Substitutions in a minibinder against a Deinococcus ASCH domain-containing protein

The starting design was an 88-residue minibinder modelled against an ASCH domain-containing protein from Deinococcus, with its first strand lying along a strand of the target.

Target sequence: MNSAGAPGAPVTVRRTLNRVHSGDGQLTVDLLSSGEVRFSVTGPDAPPLEGTFGTLEGLMEAVAAHPDVPPALAGALVWELDLLALRGDGPST

Starting design: SPRLLTEKEREKLYERALKIFKEYAKSEKLYERLVKNLDEFFEKYVKNFRANNVDTVIMYIDGILTIFLVAGDIFGPYSYLADLKELQ

Here is the predicted structure of the unmutated complex.
């Protein structure tokens, strides 16, 4: 695991890890080239909102507790852990 | 009191899912798979679901699309829709 990319290198999105659609809004979780993870919330009736974190676990905890993330979107991420346990173990059950 | 969705309400949820699928389906084959699995989800779960404040939530995680039926803030039945990595 590298500690960081070259100093001054632009940070780009390496991969989208998660996206949740609820109503007309969405929440996206991206893995950045820095190794950090970023959530962003977009929708027709809400101002853009984002935050960047060192780990996916920290990001999910912050979103779940975030006062400005729409509850439906935050709730979907909370249930993601339960979904992964039921489905991410895949053939285990 | 909990009730079945009307046909109009089911159509609204279905059409919303189709719009979302267009954001993900890079091919006709993938789109057809998503629609087939959506049809099965509606027949199996949505058609007979008795609740209030019913909506659907679609999740993309690690290349996999999943759809949930929700009632207010309570998550109910769900189904796998597609693995987008398989159809790249």

Binder Ile58, Tyr60 and Asp62 formed backbone hydrogen bonds with target His21, Arg19 and Leu17, respectively. The binder's first helix lay against target His21 and Gly23, while side chains from its strands met the target helix bearing Ala76, Trp79, Glu80, Leu83 and Leu84.

All structures and outcomes described here were computed predictions about the interface, and none was measured. Each candidate was made from, and compared with, the best design up to that point, called the parent sequence.

The first candidate carried Y60E in the first strand, where Tyr60 had rested against target Thr16, Asn18 and Arg19. Under this substitution, the interface was predicted to become weaker. Glu60 kept the backbone hydrogen bond and formed a salt bridge with Arg19, while binder Asp62 paired with target Arg15 and binder Tyr78 reached target Trp79. These gains apparently did not make up for losing the ring's broad cover of the target strand.

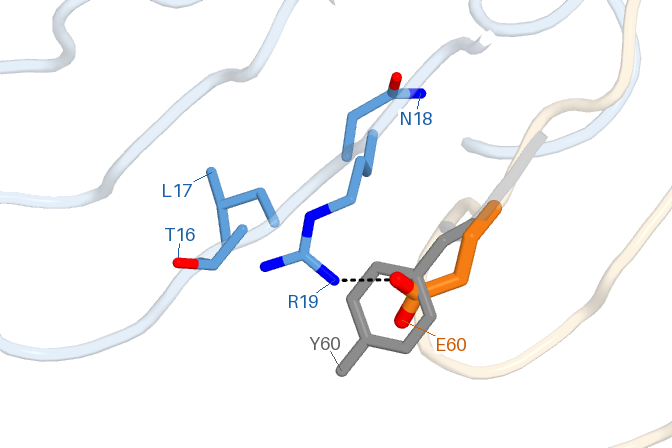
Y60E near target Thr16, Asn18 and Arg19, with the old side chain in gray, the new one in orange and target residues in blue. The close-ups each come from a single predicted structure, whose polar contacts are dashed; the discussion ignores those that don't recur across predictions.

T66G replaced a second-strand threonine that had hydrogen-bonded to target Arg87. The modelled outcome was a binder likely far looser than the parent sequence. It could not be placed reliably on the target, so its contacts were unknown. Glycine has no hydroxyl and generally destabilizes strands, and either effect may have contributed.

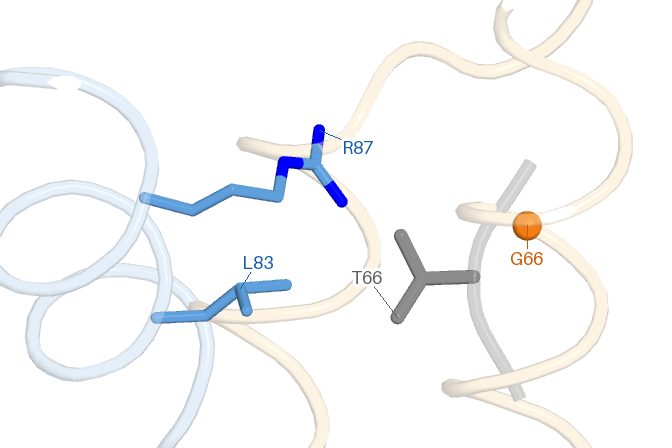
T66G overlaid on the parent's pose, with target Leu83 and Arg87.

In the binder's first helix, R16S shortened a side chain that had leaned on target Gly23. Predicted binding deteriorated sharply versus the parent sequence, and no dependable bound arrangement emerged. Serine was probably too short to reach this target loop, and it also removed a positive charge near target Asp24.

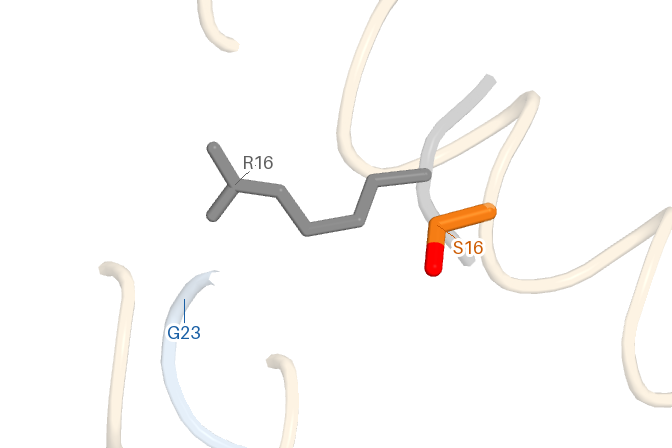
R16S overlaid on the parent's pose, with target Gly23.

I61R changed a first-strand isoleucine that had touched target Asn18, Glu80 and Leu84. The candidate's computed affinity appeared higher than that of the parent sequence, and I61R was carried forward. Arg61 stayed against Asn18 and Leu84 and formed a salt bridge with Glu80. This partly polar site seemed to suit a side chain that offered a polar group while still touching the leucine.

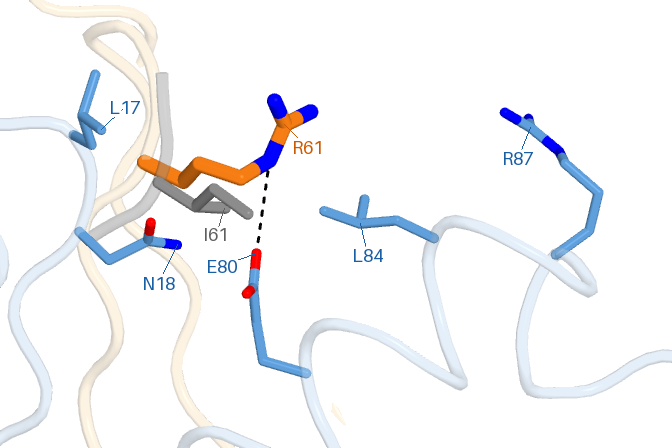
I61R among target Leu17, Asn18, Glu80, Leu84 and Arg87.

On the same strand, M59E replaced a methionine that had sat against target Val20, Ala76 and Glu80. With M59E in place, the binder was predicted to underperform the parent sequence by a wide margin. Its position on the target was uncertain. A carboxylate would plausibly be costly to bury between nonpolar residues, particularly beside the negative charge of Glu80.

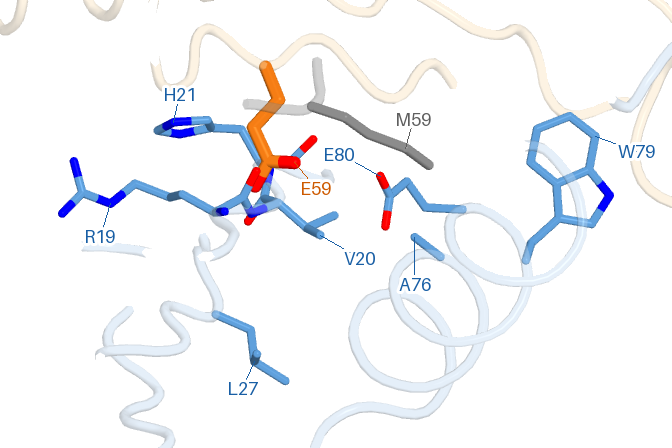
M59E overlaid on the parent's pose, with target Val20, Ala76, Trp79 and Glu80.

Y60T exchanged the tyrosine, which now lay over target Thr16 and Arg19, for a small branched residue. Of the two designs, the better predicted binder was by far the parent sequence. Thr60 retained only the backbone hydrogen bond to Arg19. Because threonine generally suits strands, the result pointed to the missing aromatic surface.

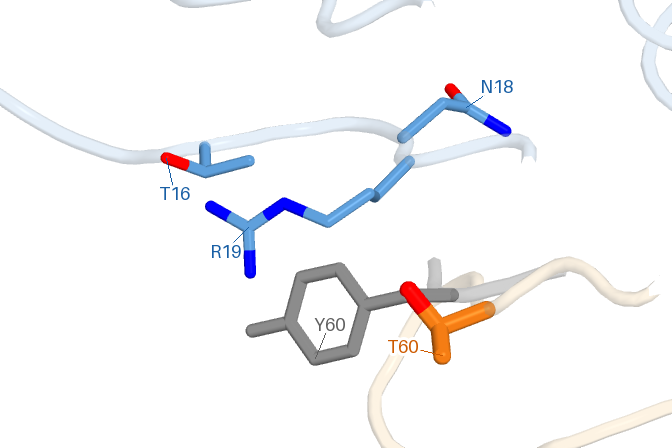
Y60T beside target Thr16, Asn18 and Arg19.

R61V replaced the arginine that had touched target Asn18 and Leu84 and paired with Glu80. Under R61V, the interface was expected to weaken. Val61 contacted Glu80 and Leu84 but lost Asn18 and the salt bridge. Like the original isoleucine, it had no polar group to offer, which may explain why both ranked below arginine.

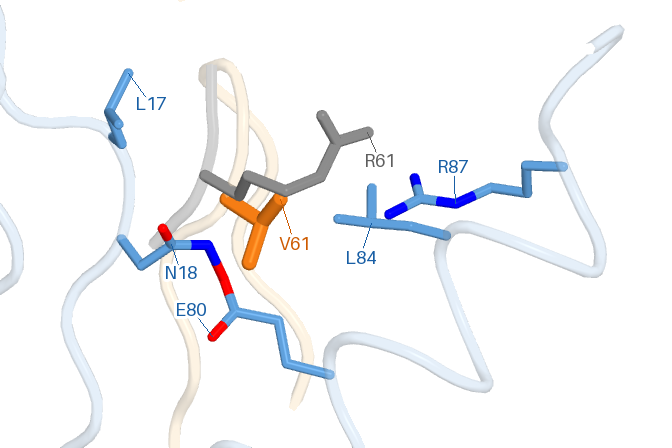
R61V among target Asn18, Glu80 and Leu84.

Y60E was then tried in the Arg61 background, removing the ring from target Thr16 and Arg19. The prediction was a binder likely looser than the parent sequence. Glu60 held the backbone hydrogen bond to Arg19, this time without a salt bridge. Strand pairing alone again seemed unable to replace the tyrosine's side-chain contacts.

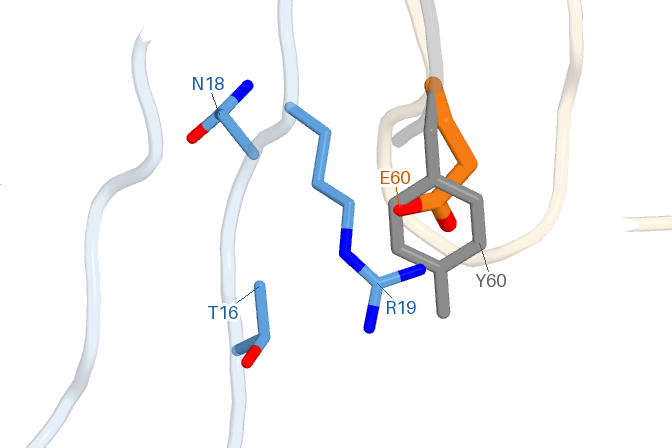
Y60E beside target Thr16, Asn18 and Arg19.

Y24L altered a first-helix tyrosine that had both pressed against target His21 and hydrogen-bonded to it. Computed binding fell steeply versus the parent sequence, and the model gave no trustworthy placement. Leucine could supply neither the hydrogen bond nor a flat ring, and either might have been needed against the histidine.

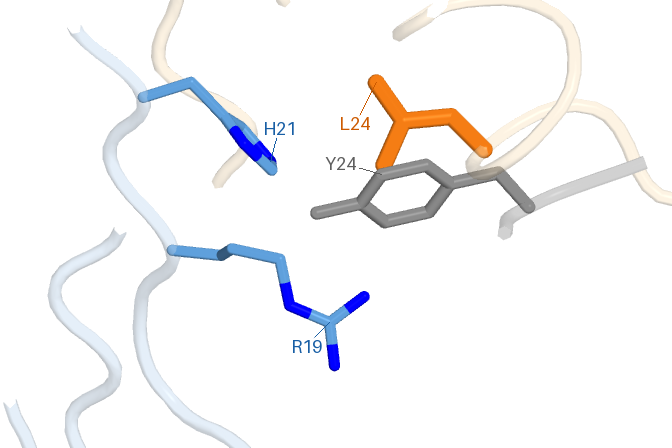
Y24L near target Arg19 and His21.

T56K changed a first-strand threonine that had only grazed target His21. The candidate's predicted affinity appeared far lower than that of the parent sequence, and its binding mode was unresolved. So slight an original contact did not explain the result, although threonine may have supported the binder's own strand.

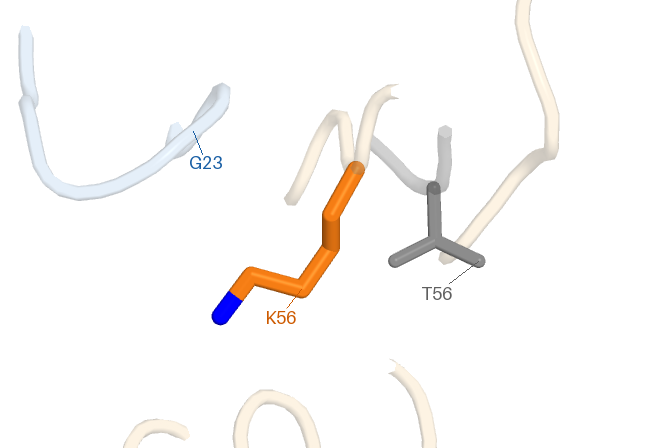
T56K overlaid on the parent's pose, with target Gly23.

F68W+F75V altered the second and third strands, where Phe68 had touched target Trp79, and Phe75 both Ala76 and Trp79. With the pair in place, the binder was predicted to outperform the parent sequence, and both substitutions were kept. Trp68 spanned target Trp79 and Leu83, Val75 touched only Trp79, and binder Asp55 gained a hydrogen bond to the backbone of target Gly23. The larger indole may have covered the helix more fully, but neither substitution was tested alone.

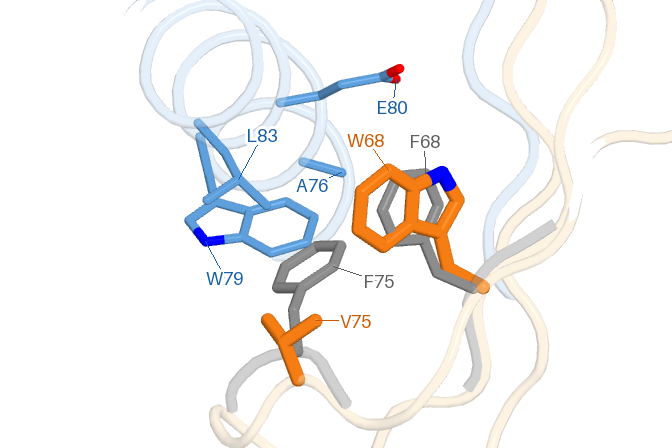
F68W+F75V facing target Ala76, Trp79, Glu80 and Leu83.

V75Y replaced the newly introduced valine, which had rested on target Trp79. Between the parent sequence and this candidate, the better modelled binder was the candidate, which became the new parent. Tyr75 also contacted Trp79, so no new partner explained the gain. Its ring may have offered the indole more surface than valine did. Tyrosine was not compared directly with the original phenylalanine.

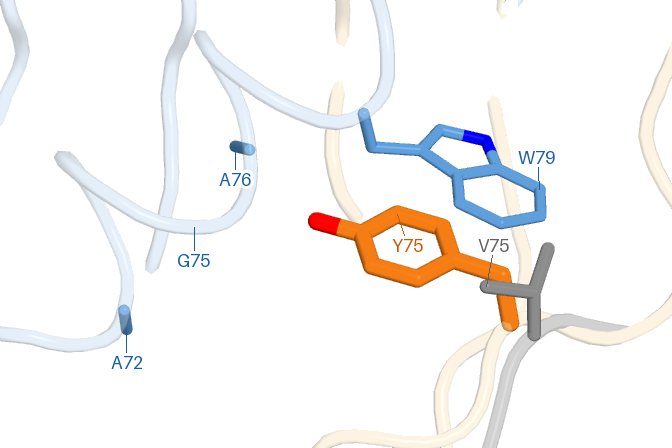
V75Y facing target Ala72, Gly75, Ala76 and Trp79.

I20Q+M59N introduced amides where Ile20 had touched target His21 and Met59 had met target Ala76, Trp79 and Glu80. Under these substitutions, the modelled interface became much weaker. Gln20 remained on His21 and hydrogen-bonded to the backbone of target Gly23. Asn59 touched target Val20 and hydrogen-bonded to Glu80, but lost Ala76 and Trp79. Binder Glu23 also gained a salt bridge with target Arg19, and binder Arg61 touched target Asn18. The added polar contacts probably did not repay the lost hydrophobic burial, although the cost could not be assigned to either substitution.

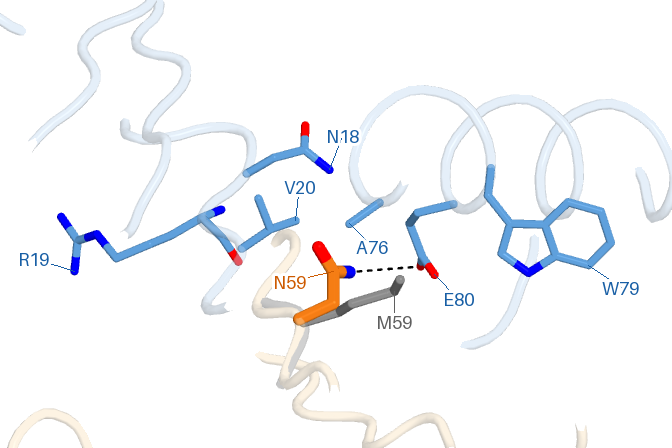
M59N among target Val20, Ala76, Trp79 and Glu80.

Y24W+I58R changed two residues that had lain against target His21, with Tyr24 hydrogen-bonded to it and Ile58 paired with its backbone. The computed outcome was a binder likely much looser than the parent sequence, with no credible docked structure. A bulkier ring or an added positive charge could have disturbed the fit around the histidine, but their effects were not separated.

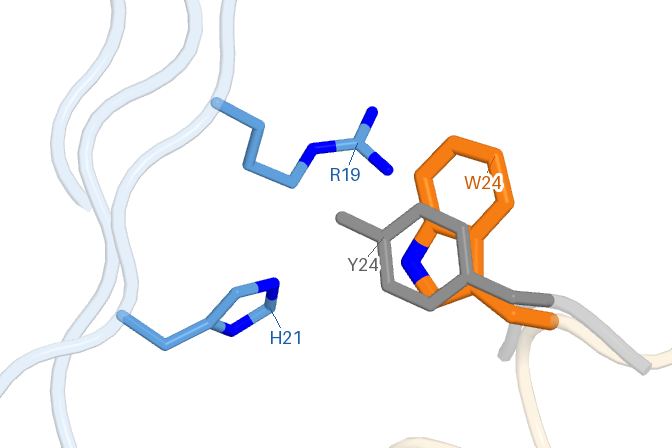
Y24W overlaid on the parent's pose, with target Arg19 and His21.

V57T placed a hydroxyl where the binder's valine had made only marginal contact with target His21, Ser22 and Ala76. Predicted binding deteriorated greatly versus the parent sequence, and the complex could not be modelled with confidence. The contacts offered little explanation. As the two residues are similar in shape, the position may have needed a nonpolar side chain.

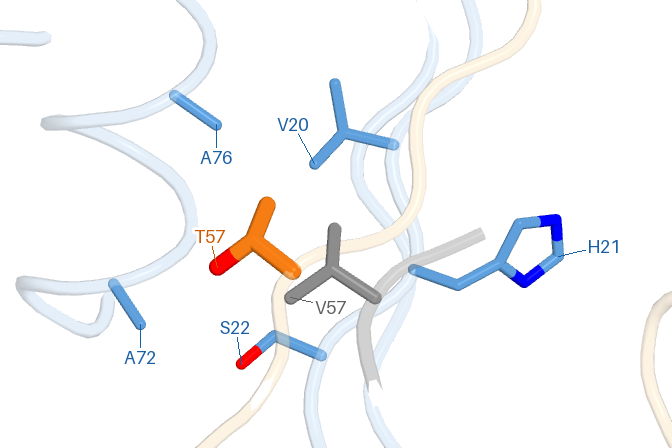
V57T near target Val20, His21, Ser22 and Ala76.

I20L swapped the first-helix isoleucine adjoining target His21 for its isomer. The candidate's expected affinity was far lower than that of the parent sequence, and its placement remained in doubt. Since size and hydrophobicity hardly changed, the branching of the side chain may have mattered, either against His21 or within the binder.

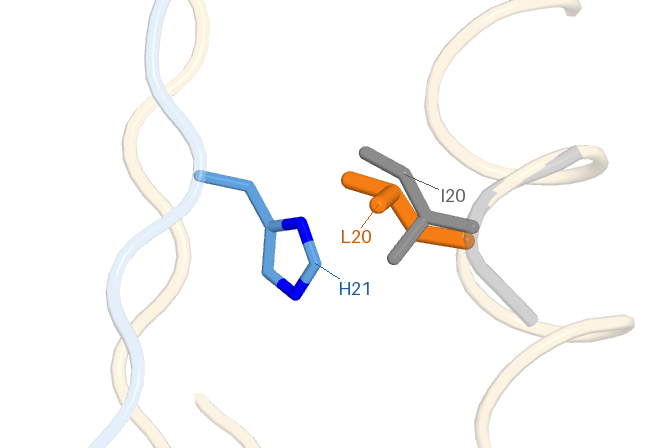
I20L overlaid on the parent's pose, with target His21.

R16D reversed the charge of an arginine that, in this parent, had touched target Gly23 and hydrogen-bonded to its backbone. With R16D in place, the binder was predicted to underperform the parent sequence. Asp16 lost those contacts and sat close to the similarly charged target Asp24. Shorter reach and repulsion probably outweighed a new hydrogen bond from binder Asp55 to target Ser22 and a contact between binder Met59 and target Val20.

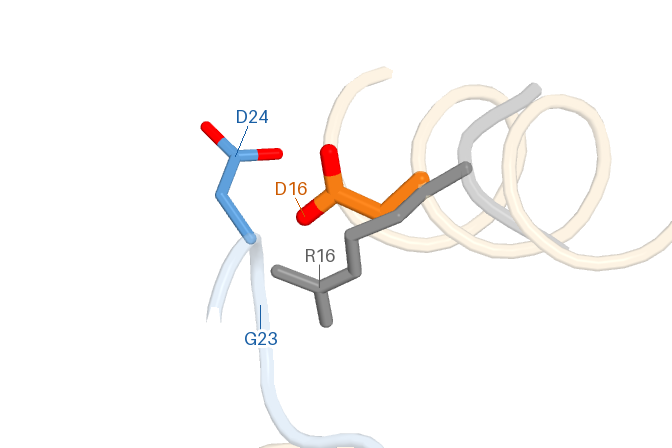
R16D beside target Gly23 and Asp24.

R61N shortened an arginine that by now lay against target Glu80 and Leu84 without its earlier salt bridge. Neither the candidate nor the parent sequence was clearly the better predicted binder, and Arg61 was retained. Asn61 kept the Leu84 contact and hydrogen-bonded to the backbone of target Leu17. This suggested that a neutral polar group could serve here about as well as a positive charge.

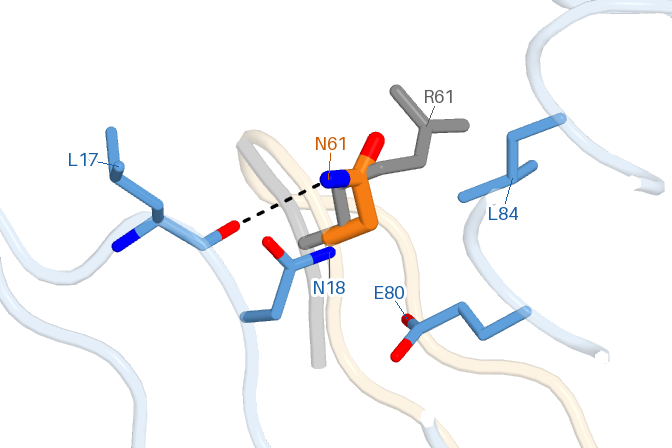
R61N among target Leu17, Asn18, Glu80 and Leu84.

The best design overall carried I61R+F68W+F75Y relative to the start. It ranked far above the starting design in predicted binding, and its interface was modelled with confidence.

Final design: SPRLLTEKEREKLYERALKIFKEYAKSEKLYERLVKNLDEFFEKYVKNFRANNVDTVIMYRDGILTIWLVAGDIYGPYSYLADLKELQ

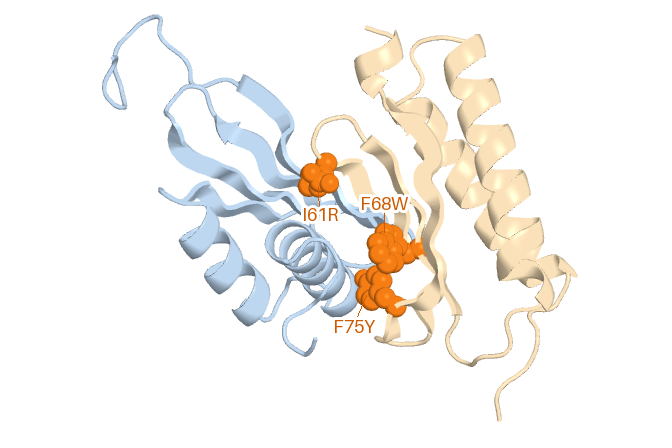
The whole final complex, with the target in pale blue, the binder in pale orange and the side chains that differ from the start as orange spheres.

Taken together, the predictions favored a binder that paired its backbone with target Arg19 and His21 and covered that strand with well-fitted side chains. Binder Tyr60 was preferred to glutamate or threonine, and Ile20, Tyr24 and Ile58 surrounded target His21. At the adjoining target loop, the long, positive side chain of binder Arg16 suited Gly23 and Asp24.

Against the target helix, the favored binder residues were a hydrophobic Met59 and the large aromatics Trp68 and Tyr75, all touching target Trp79, although the contribution of Trp68 was not isolated. Binder position 61 did best with a polar side chain, arginine or asparagine, that stayed in contact with target Leu84.

The predictions argued against acidic residues at binder positions 16, 59 and 60, against reshaping the cluster around target His21, and against assuming that extra hydrogen bonds would repay lost nonpolar contact. They also favored keeping binder Thr56, Val57 and Thr66. These strand residues were not among the main contacts of the final interface, yet the substitution tried at each carried a large predicted cost.